# Mutating a nanobody against a DUF3630 family protein

Target, a DUF3630 family protein: MAKPFLTVLVKGSFPEAFGFVETLLQPLGFLLVNPDSGQITHWSDDGQQIAVSRTWIIDEAPTGKAKNVQFWQSGCDDLFVSWIDASPGWEFSFHLDGVTPELKVALATALSNAILVDLRLQYGEECALRIEFD

Parent binder, a nanobody: QVQLVESGGGLVQAGGSLRLSCAASGYIFDIFVMGWYRQAPGKERELVAGILLINDYTYYADSVKGRFTISRDNAKNTVYLQMNSLKPEDTAVYYCAATLLSDIGKQYWGQGTQVTVSS

Backbone model:
């Protein structure tokens, strides 16, 4: 079965775009640091979960080494977020597999509002929200 | 502008219960999420529980699941945190927070209410 995800283009530098993602997710209870382990983690190309720092993510996303990160609502409830360099910005994918229907709706609502009110005024009309399956 | 007022904190013995209230006033029509956070001395502020106002979905920190319940009164724009089976590690200042859909990056905070759980 194809897995659902939401995709948005966030214009600007990676630190700015990632900051937007952090700001969007924080009120929904998703934080970068796992509350049980105290770690920030991403998945390597080899499929290993690796502890990293926020600074490493910021520095290594433009180089292509950092391609994703987990956000945590609890020690075991995560939202997997990945990205690609999609000049003039960064295309973020929010992977919805394992996310409750209510949080899917809340995330889509928050993204839609940000695009229509905040990002459209600042970055123009290229920041379309897409619902995709992979 | 949104104002949040917490109440219901106090001193309680371990195993006891306490109910916190948070009343929202001002420009409340656009509130998207309300929640409770707590901060113990020397620690970072942490999520305790949240409720999405569009569909009443609730979520909880692992440390409080099964013991705490967040709820709301639709008629009064008030959220509650029912805290049961309290433990000394629940001792903290509890803060109510609200996020508006129109400005998702800004949270409004109450003044905080002290909860102290004695052994």
């Amino acid at each position: 079965m194809a897995k659902p995800f939401l995709t948005v283009l966030v214009k600007g530098s990676f630190p700015e775009a990632f900051g937007f993602v952090e700001t969007l997710l924080q009120p929904l209870g998703f934080l970068l640091v796992n509350p049980d382990s105290g770690q920030i983690t991403h998945w390597s190309d080899d499929g290993q979960q690796i502890a990293v720092s926020r600074t490493w993510i910021i520095d290594e996303a433009p180089t292509g080494k950092a391609k994703n990160v987990q956000f945590w609502q609890s020690g075991c409830d995560d939202l997997f977020v990945s990205w690609i360099d999609a000049s003039p910005g960064w295309e973020f994918s929010f992977h919805l597999d394992g996310v409750t229907p209510e949080l899917k709706v809340a995330l889509a609502t928050a993204l839609s509002n940000a695009i229509l009110v905040d990002l459209r005024l600042q970055y123009g009309e290229e920041c379309a929200l897409r619902i995709e399956f992979d | 502008q949104v104002q949040l007022v917490e109440s219901g904190g106090g001193l309680v013995q371990a195993g006891g219960s306490l109910r916190l209230s948070c009343a929202a006033s001002g420009y409340i029509f656009d509130i998207f999420v309300m929640g409770w956070y707590r901060q113990a001395p020397g620690k970072e502020r942490e999520l305790v529980a949240g409720i999405l106002l569009i569909n009443d979905y609730t979520y909880y920190a692992d440390s409080v699941k099964g013991r705490f319940t967040i709820s709301r009164d639709n008629a009064k724009n008030t959220v509650y945190l029912q805290m049961n089976s309290l433990k000394p590690e629940d001792t903290a200042v509890y803060y109510c927070a609200a996020t508006l859909l129109s400005d998702i990056g800004k949270q409004y905070w109450g003044q905080g209410t002290q909860v102290t759980v004695s052994s």

Structures and binding outcomes here are all computed predictions; nothing has been measured. Residues are numbered sequentially along each chain.

## Y57R

Q: I need a binder at least as good as the parent. Residue 57 sits in the nanobody's second binding loop (CDR2), and this mutant swaps its tyrosine for arginine. The parent has no confident modelled pose, so Tyr57's contacts cannot be read. Does the Y57R mutant clear the bar?

A: No, it is predicted to fall short, and the parent stays as it is. The mutant has no confident pose either, so the contacts cannot explain the result. What is certain is the change in chemistry: an aromatic ring gives way to a long, positively charged chain.

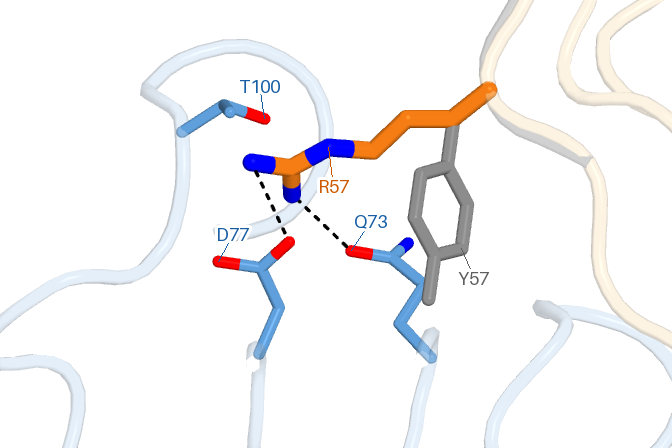
Close-up of Y57R, with the old side chain gray, the new one orange and the target's Gln73, Asp77 and Thr100 blue; the old binder is laid onto the new pose. Each close-up shows one of several predicted models, with close polar atoms joined by dashes; the discussion ignores those that don't recur across predictions.

## I54Q and D103S

Q: This mutant carries two mutations. I54Q replaces a greasy side chain in CDR2 with a polar one, and D103S replaces a negative charge in the third binding loop (CDR3) with a small, neutral side chain. The old contacts of both residues are unknown, for want of a confident pose. Do the mutations compromise binding relative to the parent?

A: No, the pair is predicted to be an improvement, and it becomes the new parent. Gln54 makes only slight contact with the target's Val105 and Thr109, while Ser103 has no lasting contact. That is too little to explain the gain, and the two mutations cannot be told apart.

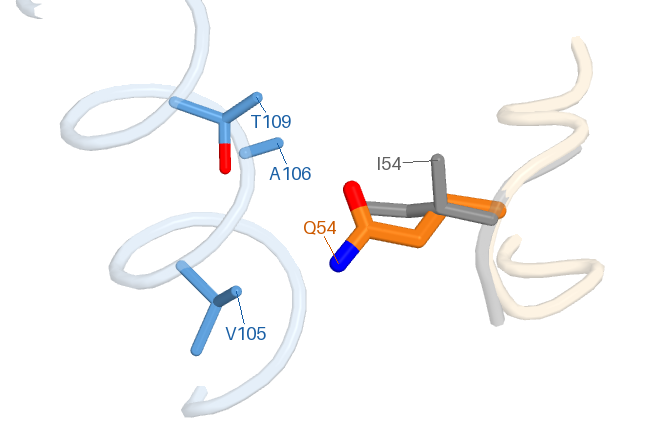
Close-up of I54Q, with the target's Val105, Ala106 and Thr109.

## L101K and I104T

Q: Both mutations fall in CDR3. In the parent, Leu101 rests against the target's Thr109 and Asn113, and Ile104 against its Leu24 and Ala110. L101K brings in a positive charge; I104T brings in a smaller, more polar side chain. Pick the right word for this mutant's predicted binding: stronger or weaker?

A: Weaker, by a large margin, so the parent is kept. The mutant has no confident pose, and new contacts cannot be listed. A likely reason is that both mutations give up greasy side chains that were packed against the target, though the test does not show which loss matters more.

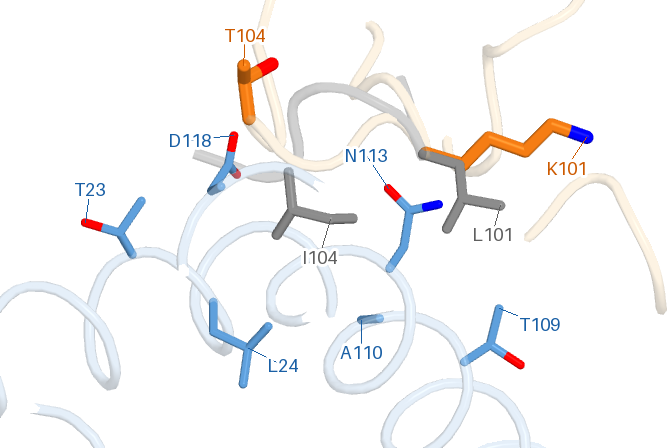
Close-up of I104T and L101K laid onto the earlier design's pose, with the target's Thr23, Leu24, Thr109, Ala110, Asn113 and Asp118.

## G105L

Q: Gly105, also in CDR3, has no side chain and only grazes the target's Thr23. The mutation gives this position a bulky, greasy side chain. Does G105L weaken the interaction between binder and target?

A: No, the interaction is predicted to tighten, and by a lot. G105L joins the parent. Leu105 now packs against the target's Phe20, Thr23 and Leu119, probably because leucine offers a hydrophobic surface that glycine lacks.

The rest of the interface shifts too. Leu52 gains packing on the target's Ala106, Tyr57 gains a hydrogen bond to Thr100, and Ile104 gains packing on Asn113. In exchange, Phe32 loses Ala110, Thr99 loses its packing on Pro27, and Leu101 loses Thr109.

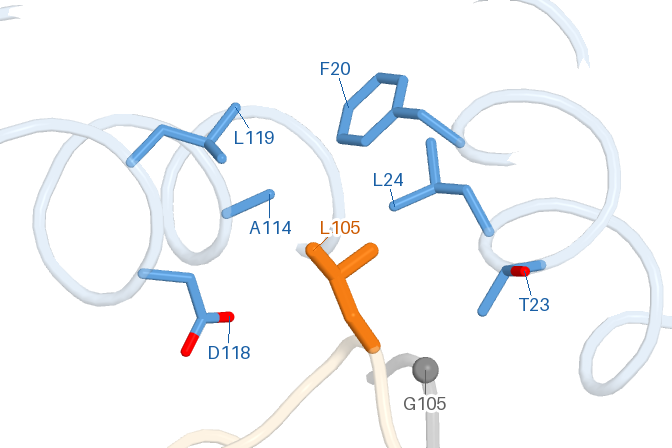
Close-up of G105L, with the target's Phe20, Thr23, Leu24, Ala114, Asp118 and Leu119.

## F32H and L105I

Q: Phe32, in the first binding loop (CDR1), packs against the target's Leu28, Ala106 and Thr109. Leu105 packs against its Phe20, Thr23 and Leu119. F32H puts in a more polar ring; L105I keeps the size and greasiness but moves the branch point of the side chain. Compare this mutant with the parent: which is predicted to bind the target more tightly?

A: The parent, by a wide margin, and it is carried forward unchanged. The mutant has no confident pose. Histidine's polarity may suit Phe32's partly greasy surroundings poorly, but the change of shape at 105 could equally be to blame.

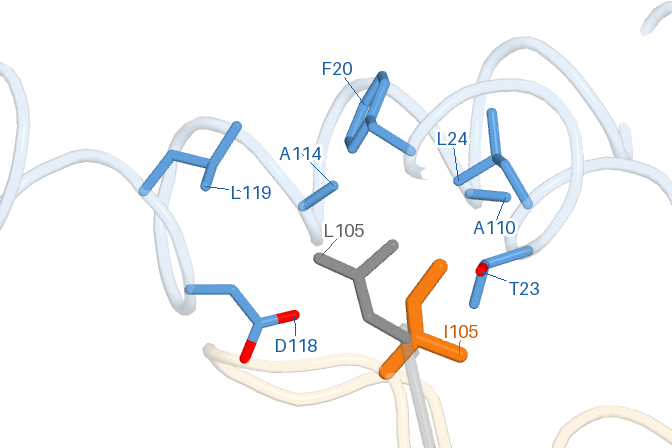
Close-up of L105I laid onto the earlier design's pose, with the target's Phe20, Thr23, Leu24, Ala110, Ala114, Asp118 and Leu119.

## L52F and I104V

Q: Both mutations stay hydrophobic and change mainly size. Leu52, in CDR2, packs on the target's Ala106 and becomes the larger phenylalanine. Ile104 packs on Ala110, Asn113 and Ala114, while its backbone hydrogen-bonds to Asp118; it becomes valine, one carbon smaller. When you have a moment, I would like to know how this mutant compares with the parent in its affinity for the target.

A: It is predicted to fall far short, and the parent stands. No confident pose remains to show what moved. Perhaps the fit here is sensitive to size as well as greasiness, but whether the larger or the smaller residue does the harm is unresolved.

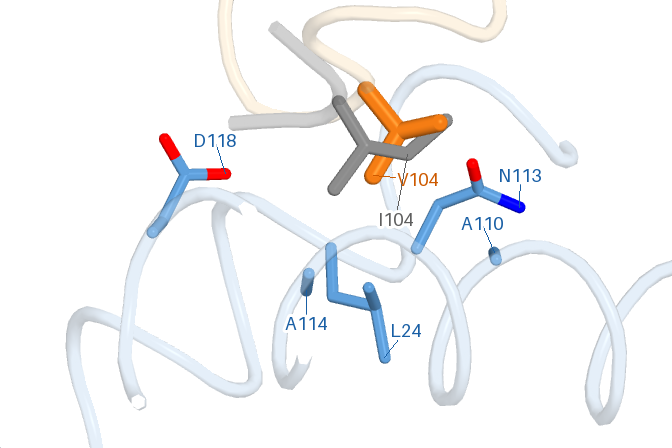
Close-up of I104V, with the target's Leu24, Ala110, Asn113, Ala114 and Asp118.

## N55R and S102D

Q: These two positions sit at the margins of the contact. Asn55, in CDR2, brushes the target's Glu102, and Ser102, in CDR3, brushes its Val117 and Asp118. N55R adds a positive charge and S102D a negative one. Is the mutant at least as good as the parent?

A: No, it is predicted to fall well short, and the parent is retained. The pose is no longer confident. One plausible reason is that Asp102 would bring a negative charge close to the target's own Asp118. Arg55, near Glu102, looks better matched on charge, yet the pair still fails, and its separate effect is unknown.

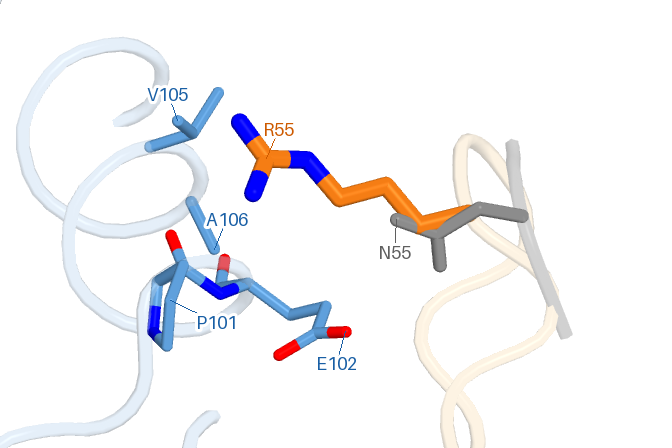
Close-up of N55R laid onto the earlier design's pose, with the target's Pro101, Glu102, Val105 and Ala106.

## T99V

Q: Thr99, in CDR3, makes slight contact with the target's Pro27. Valine is about the same size but has a methyl group where threonine has a hydroxyl. Does T99V compromise binding relative to the parent?

A: No, it is predicted to be a large improvement, and it becomes part of the parent. Val99 now packs properly on Pro27, which fits the idea that a greasy side chain suits proline better than a polar one. Elsewhere, Leu105 gains packing on the target's Leu24, while Ile104 loses its packing on Asn113.

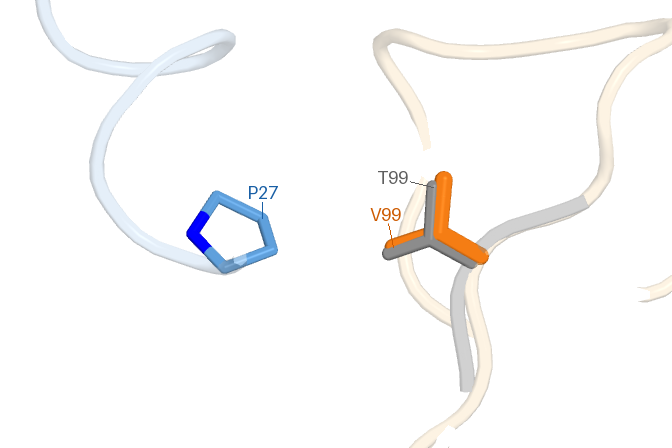
Close-up of T99V, with the target's Pro27.

## Y59K

Q: Tyr59, in CDR2, hydrogen-bonds through its side chain to the backbone of the target's Pro27 and packs on Leu28 and Gly29. Lysine can still form hydrogen bonds but has no ring. Is the mutant's predicted binding stronger or weaker?

A: Weaker, and markedly so; the parent does not change. Lys59 hydrogen-bonds to the backbone of Gly29 instead and packs on that residue alone. The binder's Asp62 also loses its packing on the target's Ser74 and its hydrogen bond to the backbone of Gly75. The missing aromatic surface is a likely part of the cause.

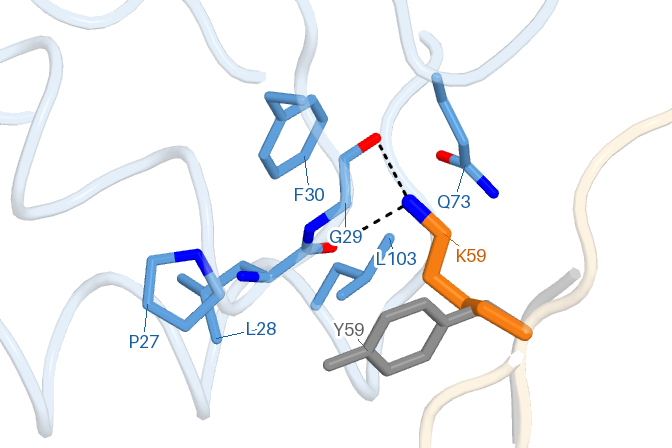
Close-up of Y59K, with the target's Pro27, Leu28, Gly29, Phe30, Gln73 and Leu103.

## F29D and Y57F

Q: Phe29, in CDR1, has no lasting contact with the target, and F29D makes it negatively charged. Tyr57, in CDR2, hydrogen-bonds to the target's Thr100 and packs on Glu102 and Leu103; Y57F keeps the ring but removes the hydroxyl. Do these mutations weaken the interaction?

A: No, the interaction is predicted to tighten, and both mutations are carried forward. Asp29 still has no lasting contact. Phe57 gives up the hydrogen bond but packs on Thr100, Glu102 and Leu103, so the ring probably matters more here than the hydroxyl. The gain itself cannot be assigned to either mutation.

In CDR3, Leu101 exchanges its packing on the target's Asn113 for a backbone hydrogen bond to it. Ile104 regains packing on Asn113, and Leu105 on Leu119.

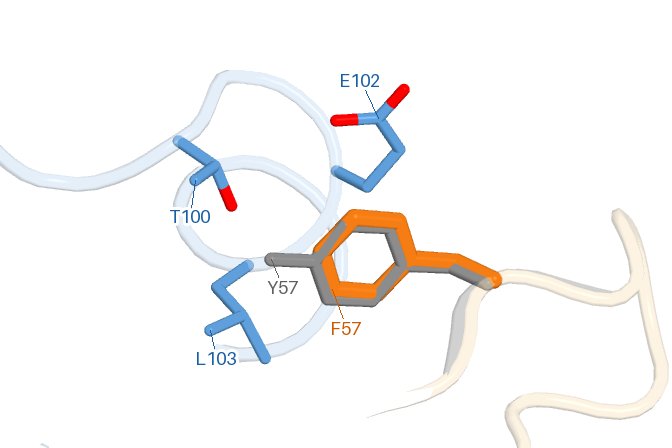
Close-up of Y57F, with the target's Thr100, Glu102 and Leu103.

## S103R and I104K

Q: Ser103 lightly touches the target's Asp118. Its neighbour Ile104 packs on Ala110, Asn113 and Ala114, with a backbone hydrogen bond to Asp118. Both become long and positively charged. Which is predicted to bind more tightly, the mutant or the parent?

A: The parent, by a large margin, and it remains in place. The mutant has no confident pose. Lysine's charge is probably costly where Ile104 packed against alanines. Arg103 might have been expected to suit Asp118, but the pair does not reveal its own contribution.

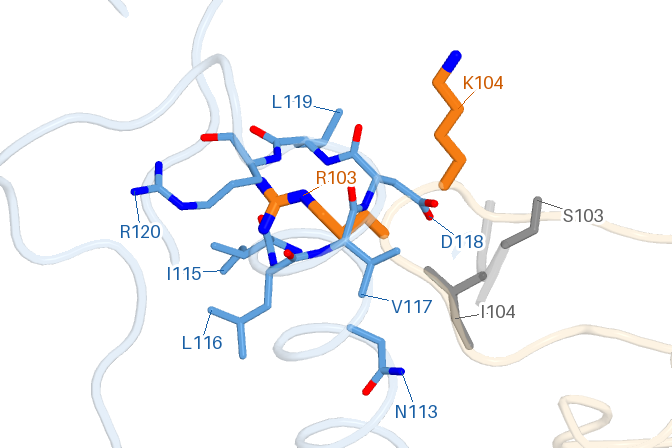
Close-up of I104K and S103R laid onto the earlier design's pose, with the target's Asn113, Ile115, Leu116, Val117, Asp118, Leu119 and Arg120.

## N55Y

Q: Asn55 still makes only slight contact with the target's Glu102. The mutation gives it a large aromatic side chain. How does N55Y compare with the parent in its affinity for the target?

A: It is predicted to match the parent closely, so the parent is left as it was. Tyr55 does pack on Glu102, and Leu105 gains packing on the target's Ala114. The added contacts bring no clear benefit, and nothing in them explains why.

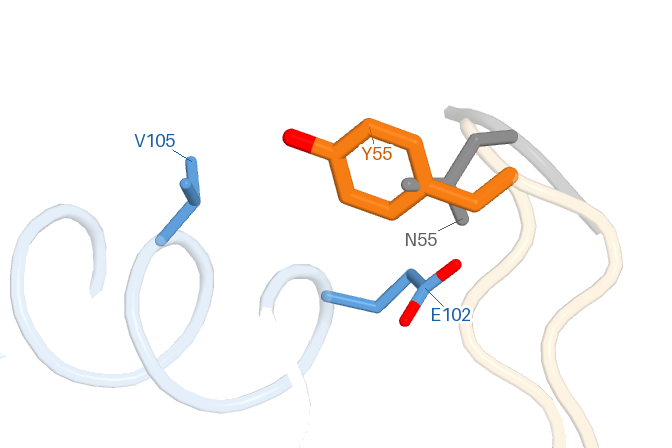
Close-up of N55Y, with the target's Glu102 and Val105.

## F57L and L105G

Q: Phe57 packs on the target's Thr100, Glu102 and Leu103. Leu105 packs on Phe20, Thr23, Asp118 and Leu119, and its backbone hydrogen-bonds to Asp118. F57L removes a ring, and L105G removes a whole side chain. Does this mutant at least equal the parent?

A: No, it is predicted to fall far short, and the parent holds. There is no confident pose to inspect. Losing the greasy side chain at 105 is a likely contributor, given the predicted gain when leucine first replaced glycine there. The share due to F57L is unknown.

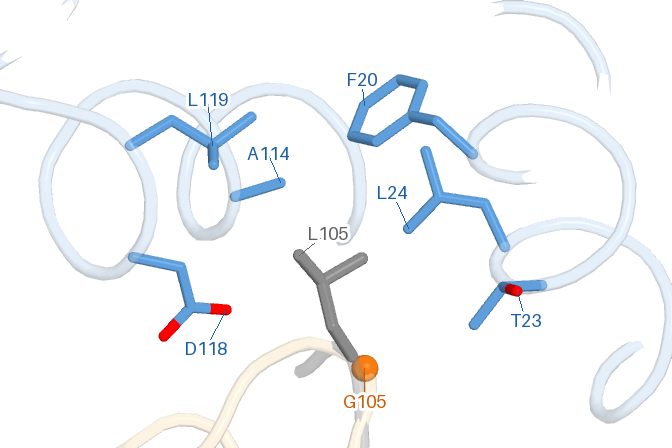
Close-up of L105G laid onto the earlier design's pose, with the target's Phe20, Thr23, Leu24, Ala114, Asp118 and Leu119.

## Y59R and L105Y

Q: Tyr59 hydrogen-bonds to the backbone of the target's Pro27 and packs on Pro27, Leu28, Gly29 and Leu103. Leu105 has the same contacts as in the previous mutant's parent. Y59R swaps a ring for a charged chain, while L105Y puts in a larger side chain with a hydroxyl. Do they compromise binding?

A: Yes, severely, according to the prediction, and the parent is kept. The pose is not confident. Loss of the ring at 59 may contribute, as Y59K alone was also predicted to be much weaker, but tyrosine's bulk at 105 may matter too.

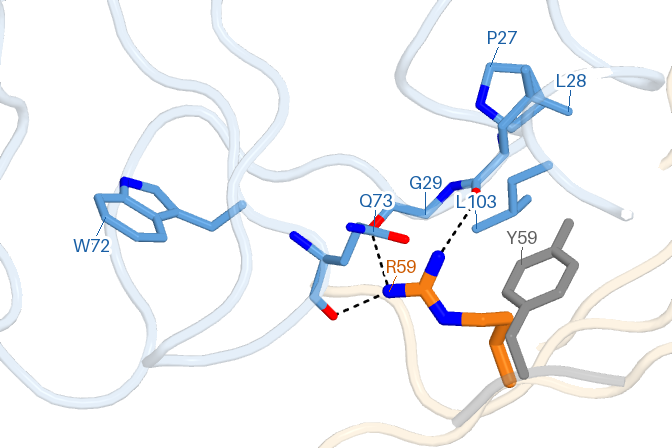
Close-up of Y59R, with the target's Pro27, Leu28, Gly29, Trp72, Gln73 and Leu103.

## I104S

Q: Ile104 changes alone this time. It packs on the target's Ala110, Asn113 and Ala114, and its backbone hydrogen-bonds to Asp118. Serine is small and polar. Is the predicted binding stronger or weaker?

A: Weaker, by a large margin, and the parent is unchanged. The mutant has no confident pose. With no second mutation to share the blame, the loss points to a need for isoleucine's greasy bulk at this position.

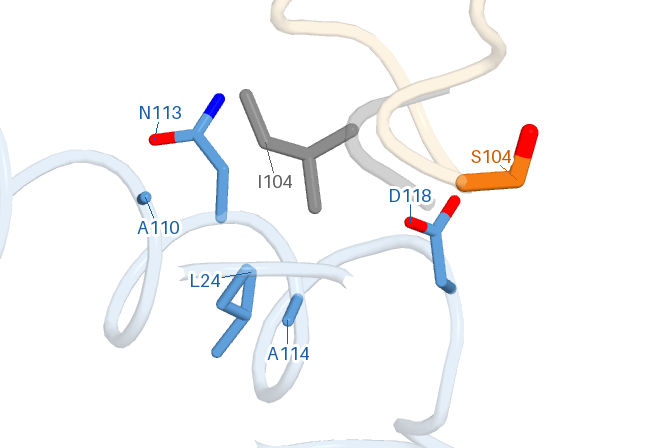
Close-up of I104S laid onto the earlier design's pose, with the target's Leu24, Ala110, Asn113, Ala114 and Asp118.

## The best design

The best design combines I54Q, D103S, G105L, T99V, F29D and Y57F. It is predicted to bind far better than the starting nanobody, with a confident modelled interface.

Best binder: QVQLVESGGGLVQAGGSLRLSCAASGYIDDIFVMGWYRQAPGKERELVAGILLQNDFTYYADSVKGRFTISRDNAKNTVYLQMNSLKPEDTAVYYCAAVLLSSILKQYWGQGTQVTVSS

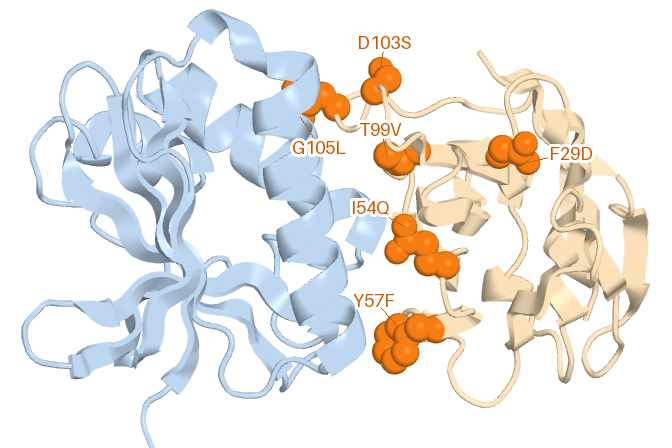
The whole final complex, with the target pale blue, the binder pale orange and the side chains that differ from the start shown as orange spheres.

## What this target wants from a binder

The predictions favor a greasy CDR3 set against the target's helices. Position 105 favors leucine: it clearly beat glycine when tested alone, while isoleucine, glycine and tyrosine later failed only alongside other mutations. Position 104 favors isoleucine. Serine alone was much worse, and threonine, valine and lysine all appeared in losing pairs. At 99, valine suits Pro27 better than threonine does.

In CDR2, position 59 favors tyrosine, which combines a ring with a hydrogen bond to the target's backbone; lysine alone was much worse. Position 57 works with an aromatic ring, and phenylalanine serves without the hydroxyl, though its own effect was never isolated. Phe32 and Leu52 also pack on the target, but their replacements were tested only in pairs.

The predictions advise against placing polar or charged side chains at 104, or trading away the ring at 59. Extra contact at the margin, as with N55Y, is not expected to help by itself. One loose end is the binder's Asp62: it hydrogen-bonds to the backbone of Gly75, yet lies close to the target's Asp36, which has the same charge. No mutation tested that position.